The starting design was an antibody Fv modelled against a Rap1a immunity protein domain-containing protein from Massilia, with both of its chains resting on a largely helical, acidic surface.

Target sequence, possibly one domain of the protein: MTGEQFVRDMVAMPKNDLASLRRERAMGYMDGLLDGTVGVRWCPNGQPVAHELSYEAAEQMKRLPPHQLTGSAAELALSMVSKIYPCPTPGSKP

Starting design: VH: EVQLQQSGPELVKPGASVKMSCKASGYVFSRDEMHWNKQSHGKSLEWIGYITFDGARIGYNHKFKGKATLTVDKSSSTAYMDVRTLTSEDSAVYYCGRGFFGMMDYWGQGTTLTVSS VL: DVLMTQTPLSLPVSLGDQASISCRSSQTVQSPFGLQRLEWYLQKPGQSPKLLIYKASDRASGVPDRFSGSGSGTDFTLKISRVEAEDLGVYYCFQVQQEPYTFGGGTKLEIK

Predicted structure:
């Protein structure tokens, strides 16, 4: 899923059933991504997280220049989430 | 387009319980939220809580925990609120609102509850 | 709980006036991603509330551009550039950053 597609599907309030379905797909995409990378690419710090991250990440992506949105939504989202929720610095950073 | 139809007005005695409904027409997603709000006559709105249409997430205002119980029937796109052990303080208009991380963009018409002693 | 304080409680206006309504929160309503989790609702007499503004400054669908929201953190303002008769009612701010979500006390916009 491109950043462009993820932003489009997440940010606008859905006006019809197709738009609502696309938002649920985009949330599922993000849920799977975050679940597969927790503890490695990002680390919760006891703050309420997860269920709002898809929407908030999409809103931040919307603020990027359009040429940055042609790439992977997954990598853009992980970059943003890991900055806000970094993992503790281990003694061995590769 | 989404419309929310709430159940009709209720006149009940103290100590009873009431279960009111909010039916969404149109497509409603599993992660869409149904919020419930209370407005006593001449007063501000007060948030009661929310439930997602898949029932997986429920949040309560602590002031209403134990007083109100939120449930949902996804197959009928209907949310329910059960308010128990009624007193005159529970007399109010109760609104449902469909939202997504807040942003209640559709509201029901309200259900008037009158608790008469 | 986050306390939402609106001022004024009542705002009498003439049609065509500018109007300004303040909302202050007891804690920040800014999310970690920098979103202002602040909304404005209008409740006209005898009606359900209607969403006007979300994220402090974004207008909901169908809301005229004479409505503008601004602010950040704990201090927020709703402005109406030219009040029309359809704008009369009670305005509520509402925070969705921290449960329990909380409304302000309301500001009644009414004719002088």
């Amino acid at each position: 899923m491109t950043g462009e597609q993820f932003v489009r599907d997440m940010v606008a309030m859905p006006k019809n059933d197709l738009a609502s379905l696309r938002r649920e797909r985009a949330m599922g995409y993000m849920d799977g991504l975050l679940d597969g990378t927790v503890g490695v690419r990002w680390c919760p710090n006891g703050q309420p997280v997860a269920h709002e991250l898809s929407y908030e990440a999409a809103e931040q992506m919307k603020r990027l220049p359009p040429h940055q949105l042609t790439g992977s939504a997954a990598e853009l989202a992980l970059s943003m989430v890991s900055k806000i929720y970094p993992c503790p610095t281990p003694g061995s950073k590769p | 387009e989404v419309q929310l139809q709430q159940s009709g007005p209720e006149l009940v005695k103290p100590g009873a319980s009431v279960k009111m409904s909010c039916k969404a027409s149109g497509y409603v997603f599993s992660r869409d939220e149904m919020h419930w709000n209370k407005q006593s006559h001449g007063k501000s709105l007060e948030w009661i809580g929310y439930i997602t249409f898949d029932g997986a997430r429920i949040g309560y205002n602590h002031k209403f925990k134990g007083k109100a119980t939120l449930t949902v029937d996804k197959s009928s796109s209907t949310a329910y609120m059960d308010v128990r052990t009624l007193t005159s303080e529970d007399s109010a208009v109760y609104y449902c609102g469909r939202g997504f991380f807040g942003m209640m963009d559709y509201w029901g018409q309200g259900t008037t509850l009158t608790v008469s002693s | 709980d986050v306390l939402m304080t609106q001022t004024p409680l009542s705002l009498p206006v003439s049609l065509g006036d500018q109007a300004s309504i303040s909302c202050r929160s007891s804690q920040t309503v800014q999310s970690p991603f920098g979103l202002q989790r602040l909304e404005w609702y209008l409740q006209k007499p005898g009606q359900s509330p209607k969403l006007l503004i979300y994220k402090a400054s974004d207008r909901a669908s169908g809301v005229p551009d004479r409505f503008s929201g601004s602010g950040s953190g704990t201090d927020f303002t709703l402005k109406i550039s030219r009040v029309e008769a359809e704008d009369l009612g009670v305005y509520y701010c509402f925070q969705v950053q921290q449960e329990p979500y909380t409304f302000g006390g309301g500001t009644k916009l009414e004719i002088k």

H: and L: mark the heavy and light chains, each numbered sequentially, and target residues carry no prefix. CDR-H1 lay along the target from Asp17 to Asp31, CDR-H3 set two phenylalanines around Met27 and Tyr55, and CDR-L1 reached from Glu52 and Glu56 across to Ile84. All structures were computed, and each swap's effect was inferred from a prediction of the interface, never measured.

The first mutant was L:F33L, at a CDR-L1 ring touching Leu53, Glu56, Ala57, Gln60, Val81 and Ile84. The model said it left the interface intact, and it was not kept. Leucine held the backbone hydrogen bond to Gln60 and sat against Met80 and Ile84, so a smaller hydrophobic side chain seemed sufficient.

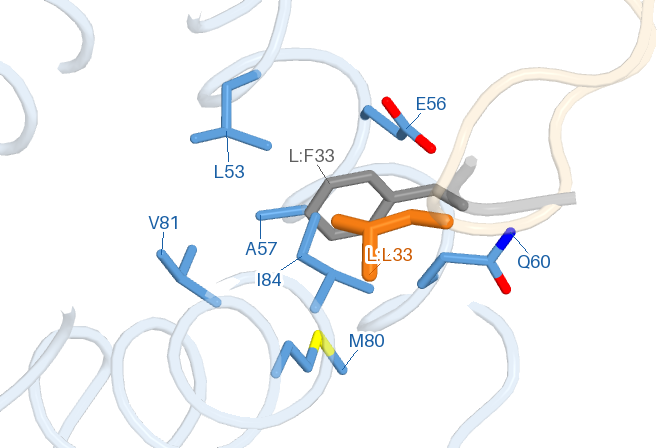
L:F33L near Gln60, Met80 and Ile84, with the old side chain gray, the new one orange and target residues blue. In every panel, a dashed line is a polar contact in that particular model; the text follows the consensus of the predictions, so the two can differ.

Next came H:F29Y and L:L35Y. The phenylalanine had rested on Ser20, Leu21 and Glu24, the leucine on Glu56 and Glu59. The pair was predicted to hinder binding severely. The model could not place the antibody reliably, leaving no contacts to show which tyrosine was responsible.

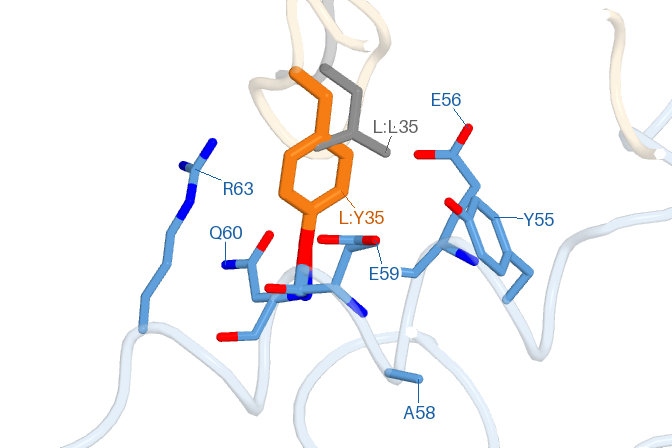
L:L35Y near Tyr55, Glu56 and Glu59.

L:K55T replaced a CDR-L2 lysine that paired with Glu59 but sat near the like-charged Lys62. By the prediction, this variant might well bind as tightly as the best design so far, which stayed unchanged. Threonine only grazed Tyr55 and Arg63, while L:Asp58 paired with Lys62. Relieving the repulsion may have offset the lost salt bridge.

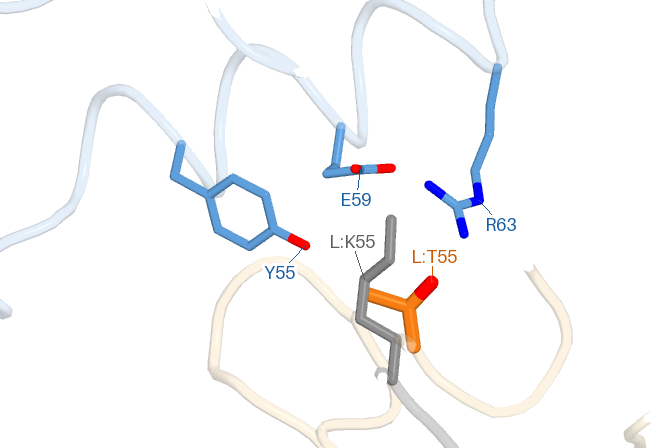
L:K55T near Tyr55, Glu59 and Arg63.

H:D105N altered a contact with Met13, and L:S31I replaced a serine hydrogen-bonded to Glu56. With both in place, the binder was predicted to underperform the best design so far. Asparagine hardly reached Met13, and isoleucine met Glu56 with no hydroxyl to offer. Either loss could have contributed.

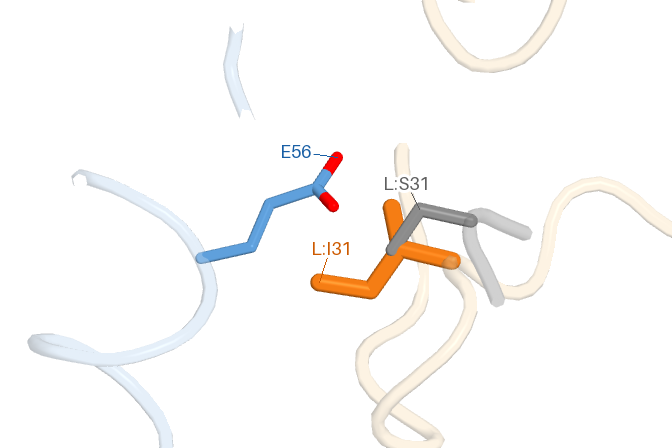
L:S31I beside Glu56.

H:Y27N, H:F29P and H:S30I changed the CDR-H1 stretch lying on Asp17, Ser20, Leu21 and Glu24, while L:Y101R replaced a tyrosine brushing Glu52. The model judged the interface about as strong, and the swaps were set aside. The loop gave up much of its packing, but H:Ile30 bonded to Glu24 through the backbone and L:Arg101 paired with Glu52, perhaps balancing the loss.

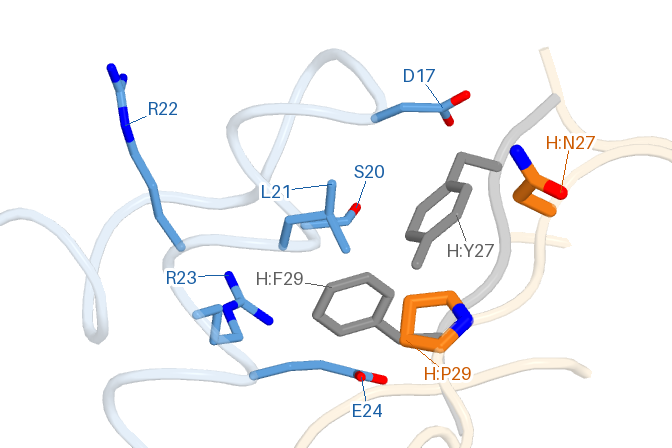
H:F29P and H:Y27N near Asp17, Ser20, Leu21 and Glu24.

H:R31Y replaced a CDR-H1 arginine that lay against Met27 and formed a salt bridge with Asp31. This swap was predicted to help binding, and it was carried forward. Tyrosine spread over Glu24, Met27, Gly28 and Asp31, hydrogen-bonding to Asp31 and making a backbone bond with Glu24. Glycine leaves room on a helix face, and a flat ring filling that space was probably worth more than the charge pair.

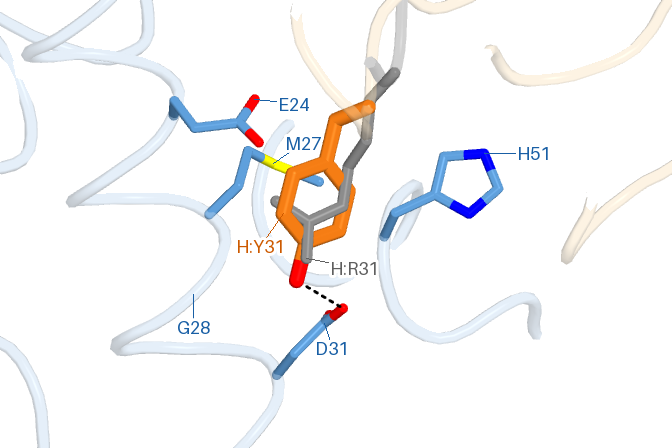
H:R31Y near Glu24, Met27, Gly28 and Asp31.

The next mutant combined H:S30G, H:Y31D, L:P32G and L:L35D. The heavy-chain residues had bonded to Glu24 and Asp31, the proline had skimmed Glu56, Ile84 and Tyr85, and the leucine had touched Tyr55, Glu56 and Glu59. It was expected to bind far less tightly than the best design so far. No dependable pose emerged. The aspartates may have been repelled by acidic neighbours, and the glycines may have loosened the loops.

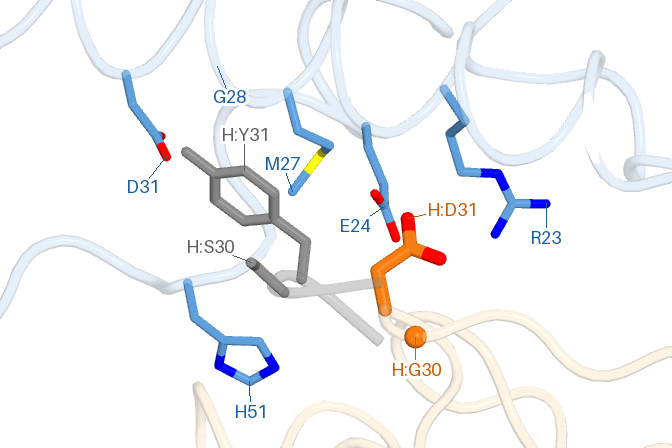
H:Y31D and H:S30G near Glu24, Met27 and Asp31.

H:R57S, H:F101L, H:D105T and L:G34D came together. The arginine had touched His51; the phenylalanine Met27, His51, Glu52 and Tyr55; the aspartate Met13; and the glycine, faintly, Gln60 and Arg63. In the model, this binder fell short of the best design so far. L:Asp34 gained a backbone bond to Arg63, but H:Ser57 lost contact, H:Leu101 missed Met27 and H:Tyr31 slipped off Gly28. The cost may have been spread among these losses.

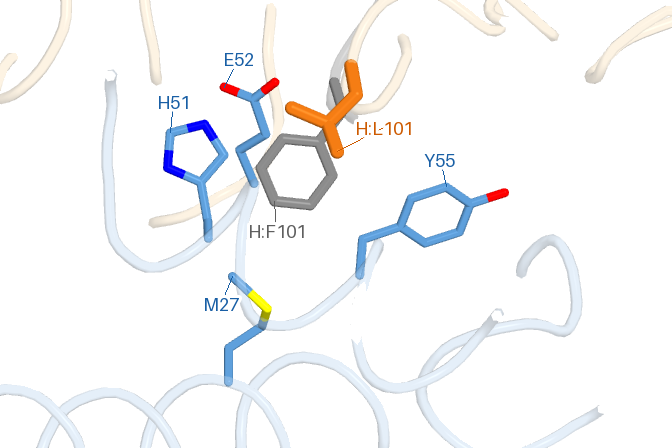
H:F101L near Met27, His51, Glu52 and Tyr55.

H:Y50F and L:S61D changed residues at the fringe of His51 and Lys15, respectively, while L:L35Q and L:K55S changed two that touched Glu59. The model said the interface held its strength, and none was kept. Glutamine stayed against Glu56 and Glu59, and a new salt bridge from L:Asp61 to Lys15 possibly made up for the lysine's lost one.

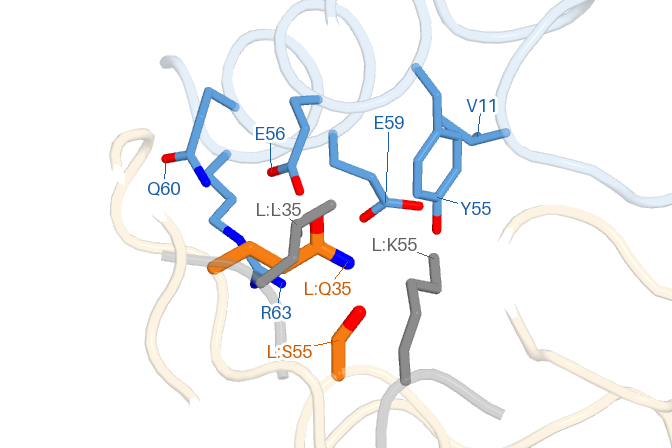
L:L35Q and L:K55S near Glu56, Glu59 and Arg63.

H:F29T, H:F101A, H:M103I and L:F33L then trimmed or reshaped the side chains at Leu21, at Met27 and His51, at Tyr55, and at Ile84, respectively. The set was predicted to be binding-neutral and was not adopted. Threonine still met Ser20 and Glu24, alanine and isoleucine both touched Tyr55, and leucine kept Ile84. None of the three rings seemed essential.

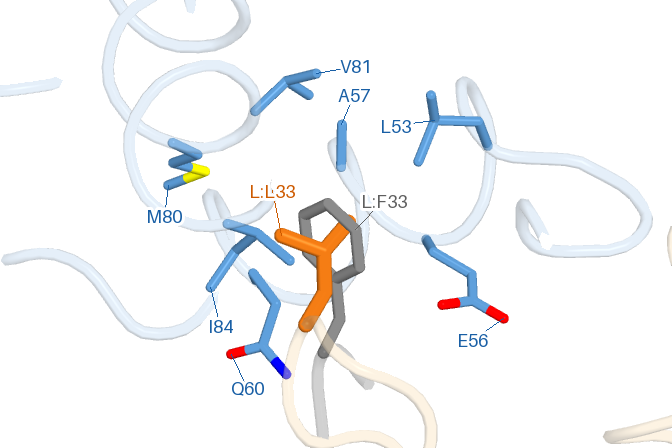
L:F33L near Leu53, Glu56, Met80 and Ile84.

H:F29W, H:F100M, H:D105R and L:R37G followed. The old residues had touched, in order, the Ser20 to Glu24 patch, Arg23 and Met27, Met13, and Glu52 and Glu56. The prediction was for much weaker binding than the best design so far. The pose was too uncertain to read, though removing the arginine's salt bridges to those glutamates was one plausible cause.

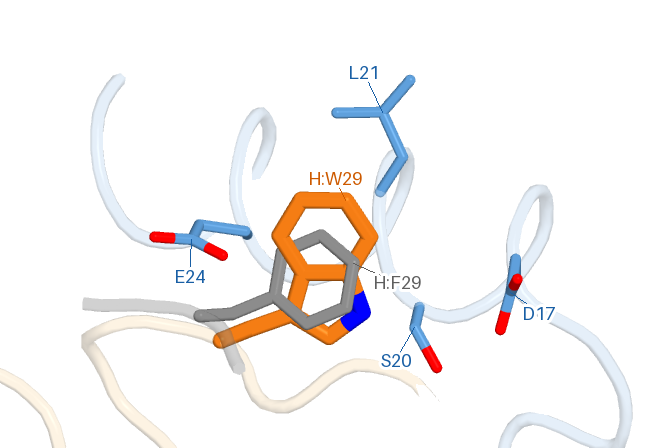
H:F29W near Ser20, Leu21 and Glu24.

L:F33L returned alone, now alongside H:Tyr31, replacing the ring that lay against Leu53, Met80, Val81 and Ile84. The modelled binder appeared to match the best design so far, which again stood. Leucine retained Ile84 and the backbone bond to Gln60, apparently enough even though L:Arg37 let go of Glu56.

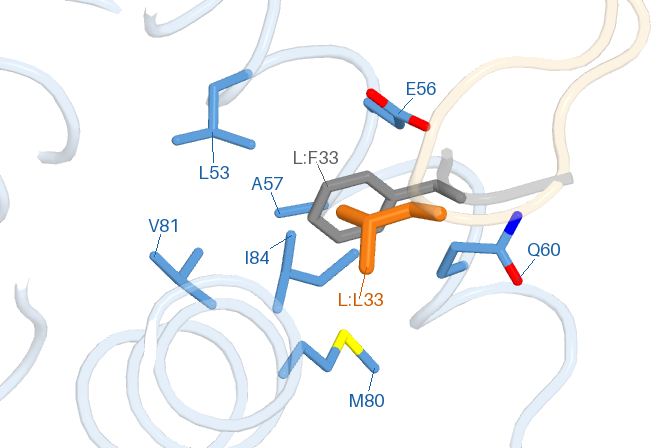
L:F33L near Glu56, Ala57, Gln60 and Ile84.

H:F29T and H:S30P replaced the ring on Leu21 and the serine bonded to Glu24. The model found little change in interface strength, and the pair was left behind. Both new residues touched Glu24, without the serine's hydrogen bonds. H:Tyr27 settled against Asp17 and Ser20, which may have compensated.

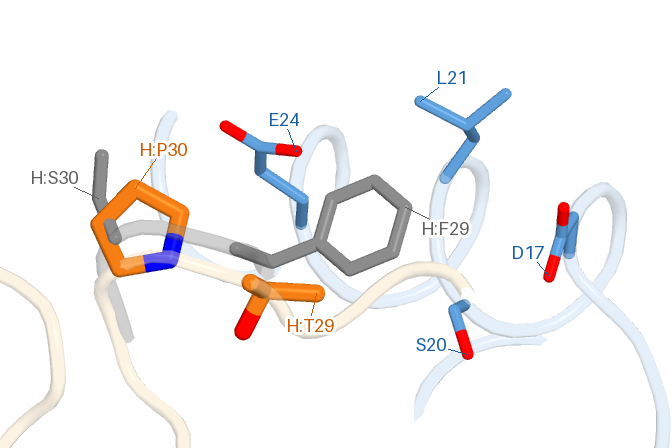
H:F29T and H:S30P near Ser20, Leu21 and Glu24.

H:F29E put a charge at the Leu21 contact, and H:Y31R restored arginine where tyrosine covered Met27 and Gly28. Together they were predicted to hinder binding. Glutamate paired with Arg23, and arginine with Asp31 and Glu52, but the contacts with Leu21 and Gly28 vanished. This fitted the earlier hint that close packing mattered more here than salt bridges.

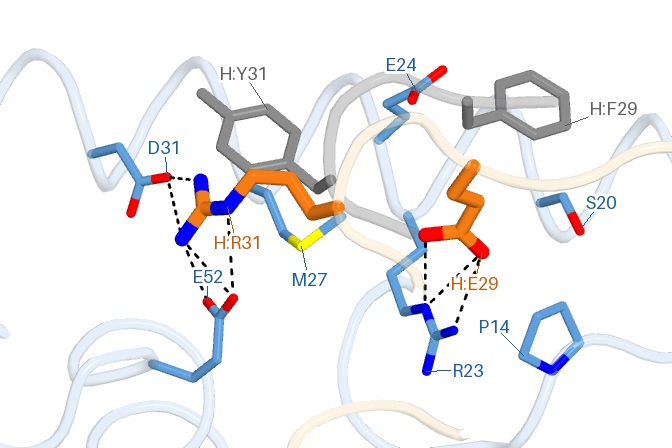
H:Y31R and H:F29E near Arg23, Met27, Asp31 and Glu52.

H:D32N and L:R37Y removed charges paired with Arg23 and with Glu52 and Glu56, while L:F33Y and L:Y54K changed rings touching Ile84 and Met13. This variant was expected to bind much less tightly than the best design so far. The model settled on no trustworthy arrangement, so the lost charge pairs were only suspects.

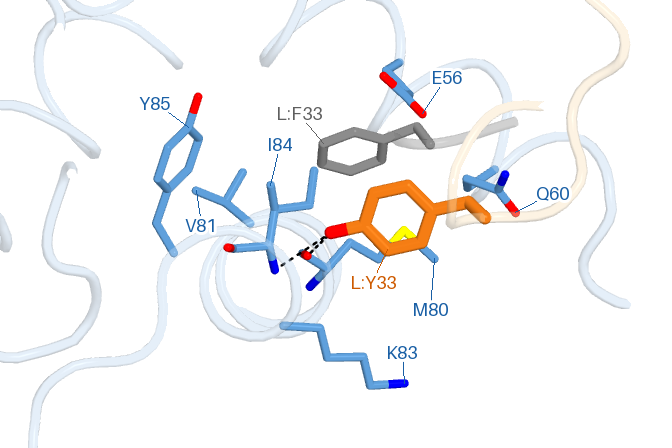
L:F33Y near Met80, Val81 and Ile84.

H:F29S, H:F100D, L:Y54N and L:S61A came next. The three rings had rested on Leu21, Met27 and Met13, respectively, and the serine had brushed Lys15. With these in place, the binder was predicted to trail the best design so far. H:Asp100 paired with Arg23, but H:Asp32 lost that partner, and the other new residues made little or no contact. Stripping hydrophobic cover from several sites probably explained the drop.

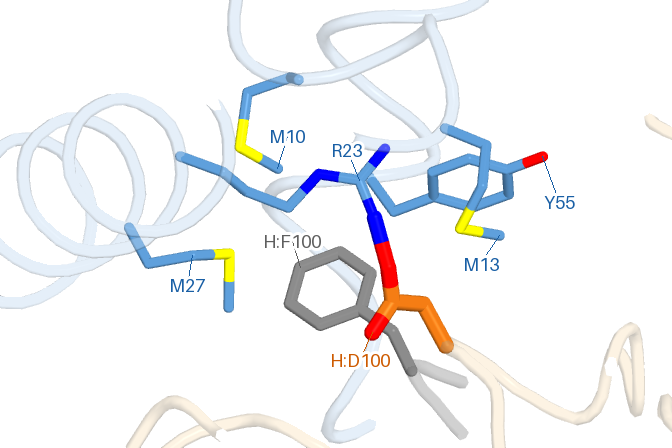
H:F100D near Met10, Arg23 and Met27.

H:Y27F, H:F101A, L:P32L and L:F33L formed another mutant. The tyrosine had no stable contact by then, H:Phe101 spanned Met27 to Tyr55, the proline skimmed Ile84 and Tyr85, and L:Phe33 lay beside Ile84. The model said the set strengthened the interface, and all four were carried forward. L:Leu32 nestled against Ile84 and Tyr85, L:Leu33 kept its Gln60 bond, and H:Glu33 bonded to His51. H:Ala101 still touched Glu52 and Tyr55, while H:Phe27 just grazed Asp17. Fuller hydrophobic contact from L:Leu32 was a plausible reason, but no variant isolated it.

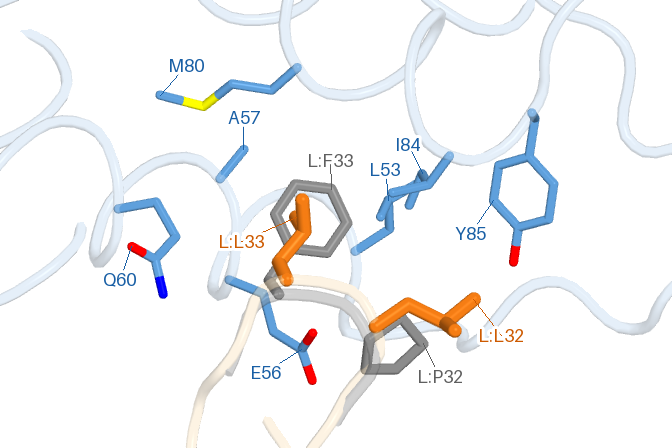
L:F33L and L:P32L near Gln60, Ile84 and Tyr85.

In CDR-H3, H:G102S replaced a glycine with no lasting contact, and H:M103I a methionine against Tyr55. The pair was predicted to help binding, and both were kept. Serine hydrogen-bonded to Glu52, which L:Arg37 released, and isoleucine stayed on Tyr55. A small hydroxyl suits a nearby carboxylate, though either swap could have supplied the gain.

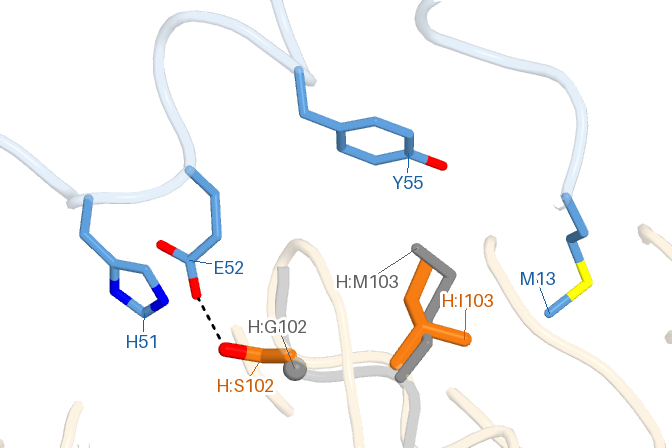
H:M103I and H:G102S near Glu52 and Tyr55.

That mutant was the best overall, with a confidently modelled interface and far better predicted binding than the start. It carried H:Y27F, H:R31Y, H:F101A, H:G102S, H:M103I, L:P32L and L:F33L.

Final design: VH: EVQLQQSGPELVKPGASVKMSCKASGFVFSYDEMHWNKQSHGKSLEWIGYITFDGARIGYNHKFKGKATLTVDKSSSTAYMDVRTLTSEDSAVYYCGRGFASIMDYWGQGTTLTVSS VL: DVLMTQTPLSLPVSLGDQASISCRSSQTVQSLLGLQRLEWYLQKPGQSPKLLIYKASDRASGVPDRFSGSGSGTDFTLKISRVEAEDLGVYYCFQVQQEPYTFGGGTKLEIK

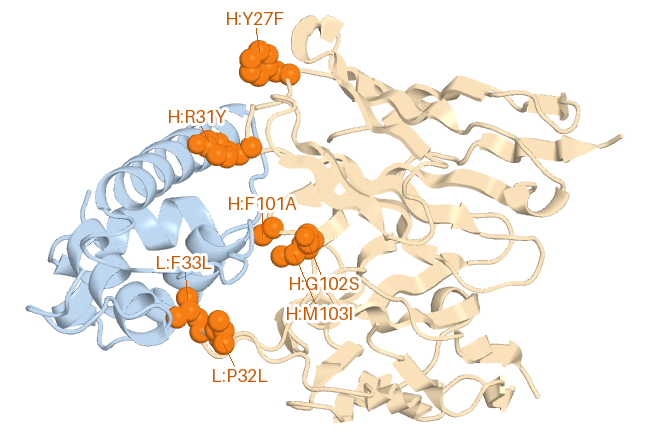
The whole final complex, with the target pale blue, the binder pale orange and the changed side chains as orange spheres.

For this target, the predictions favored hydrophobic packing surrounded by well-placed polar groups. The clearest preference was tyrosine over arginine at H:31, covering Met27 and Gly28 while bonding to Asp31. The best design also had an aromatic H:Phe100 against Met10, Arg23, Met27 and Tyr55, alanine and isoleucine at H:101 and H:103 beside Tyr55, and leucines at L:32 and L:33 around Ile84. Its polar partners included H:Ser102 for Glu52, L:Ser31 and L:Arg37 for Glu56, and H:Asp32 for Arg23. The lysine at L:55 and the ring at L:33 were each replaceable.

The warnings came from combined swaps and were less certain. The predictions argued against removing H:Phe100, L:Arg37 or L:Tyr54, enlarging H:Phe29, putting aspartate at H:31 or L:35 opposite the target's acids, and giving up close packing for extra salt bridges.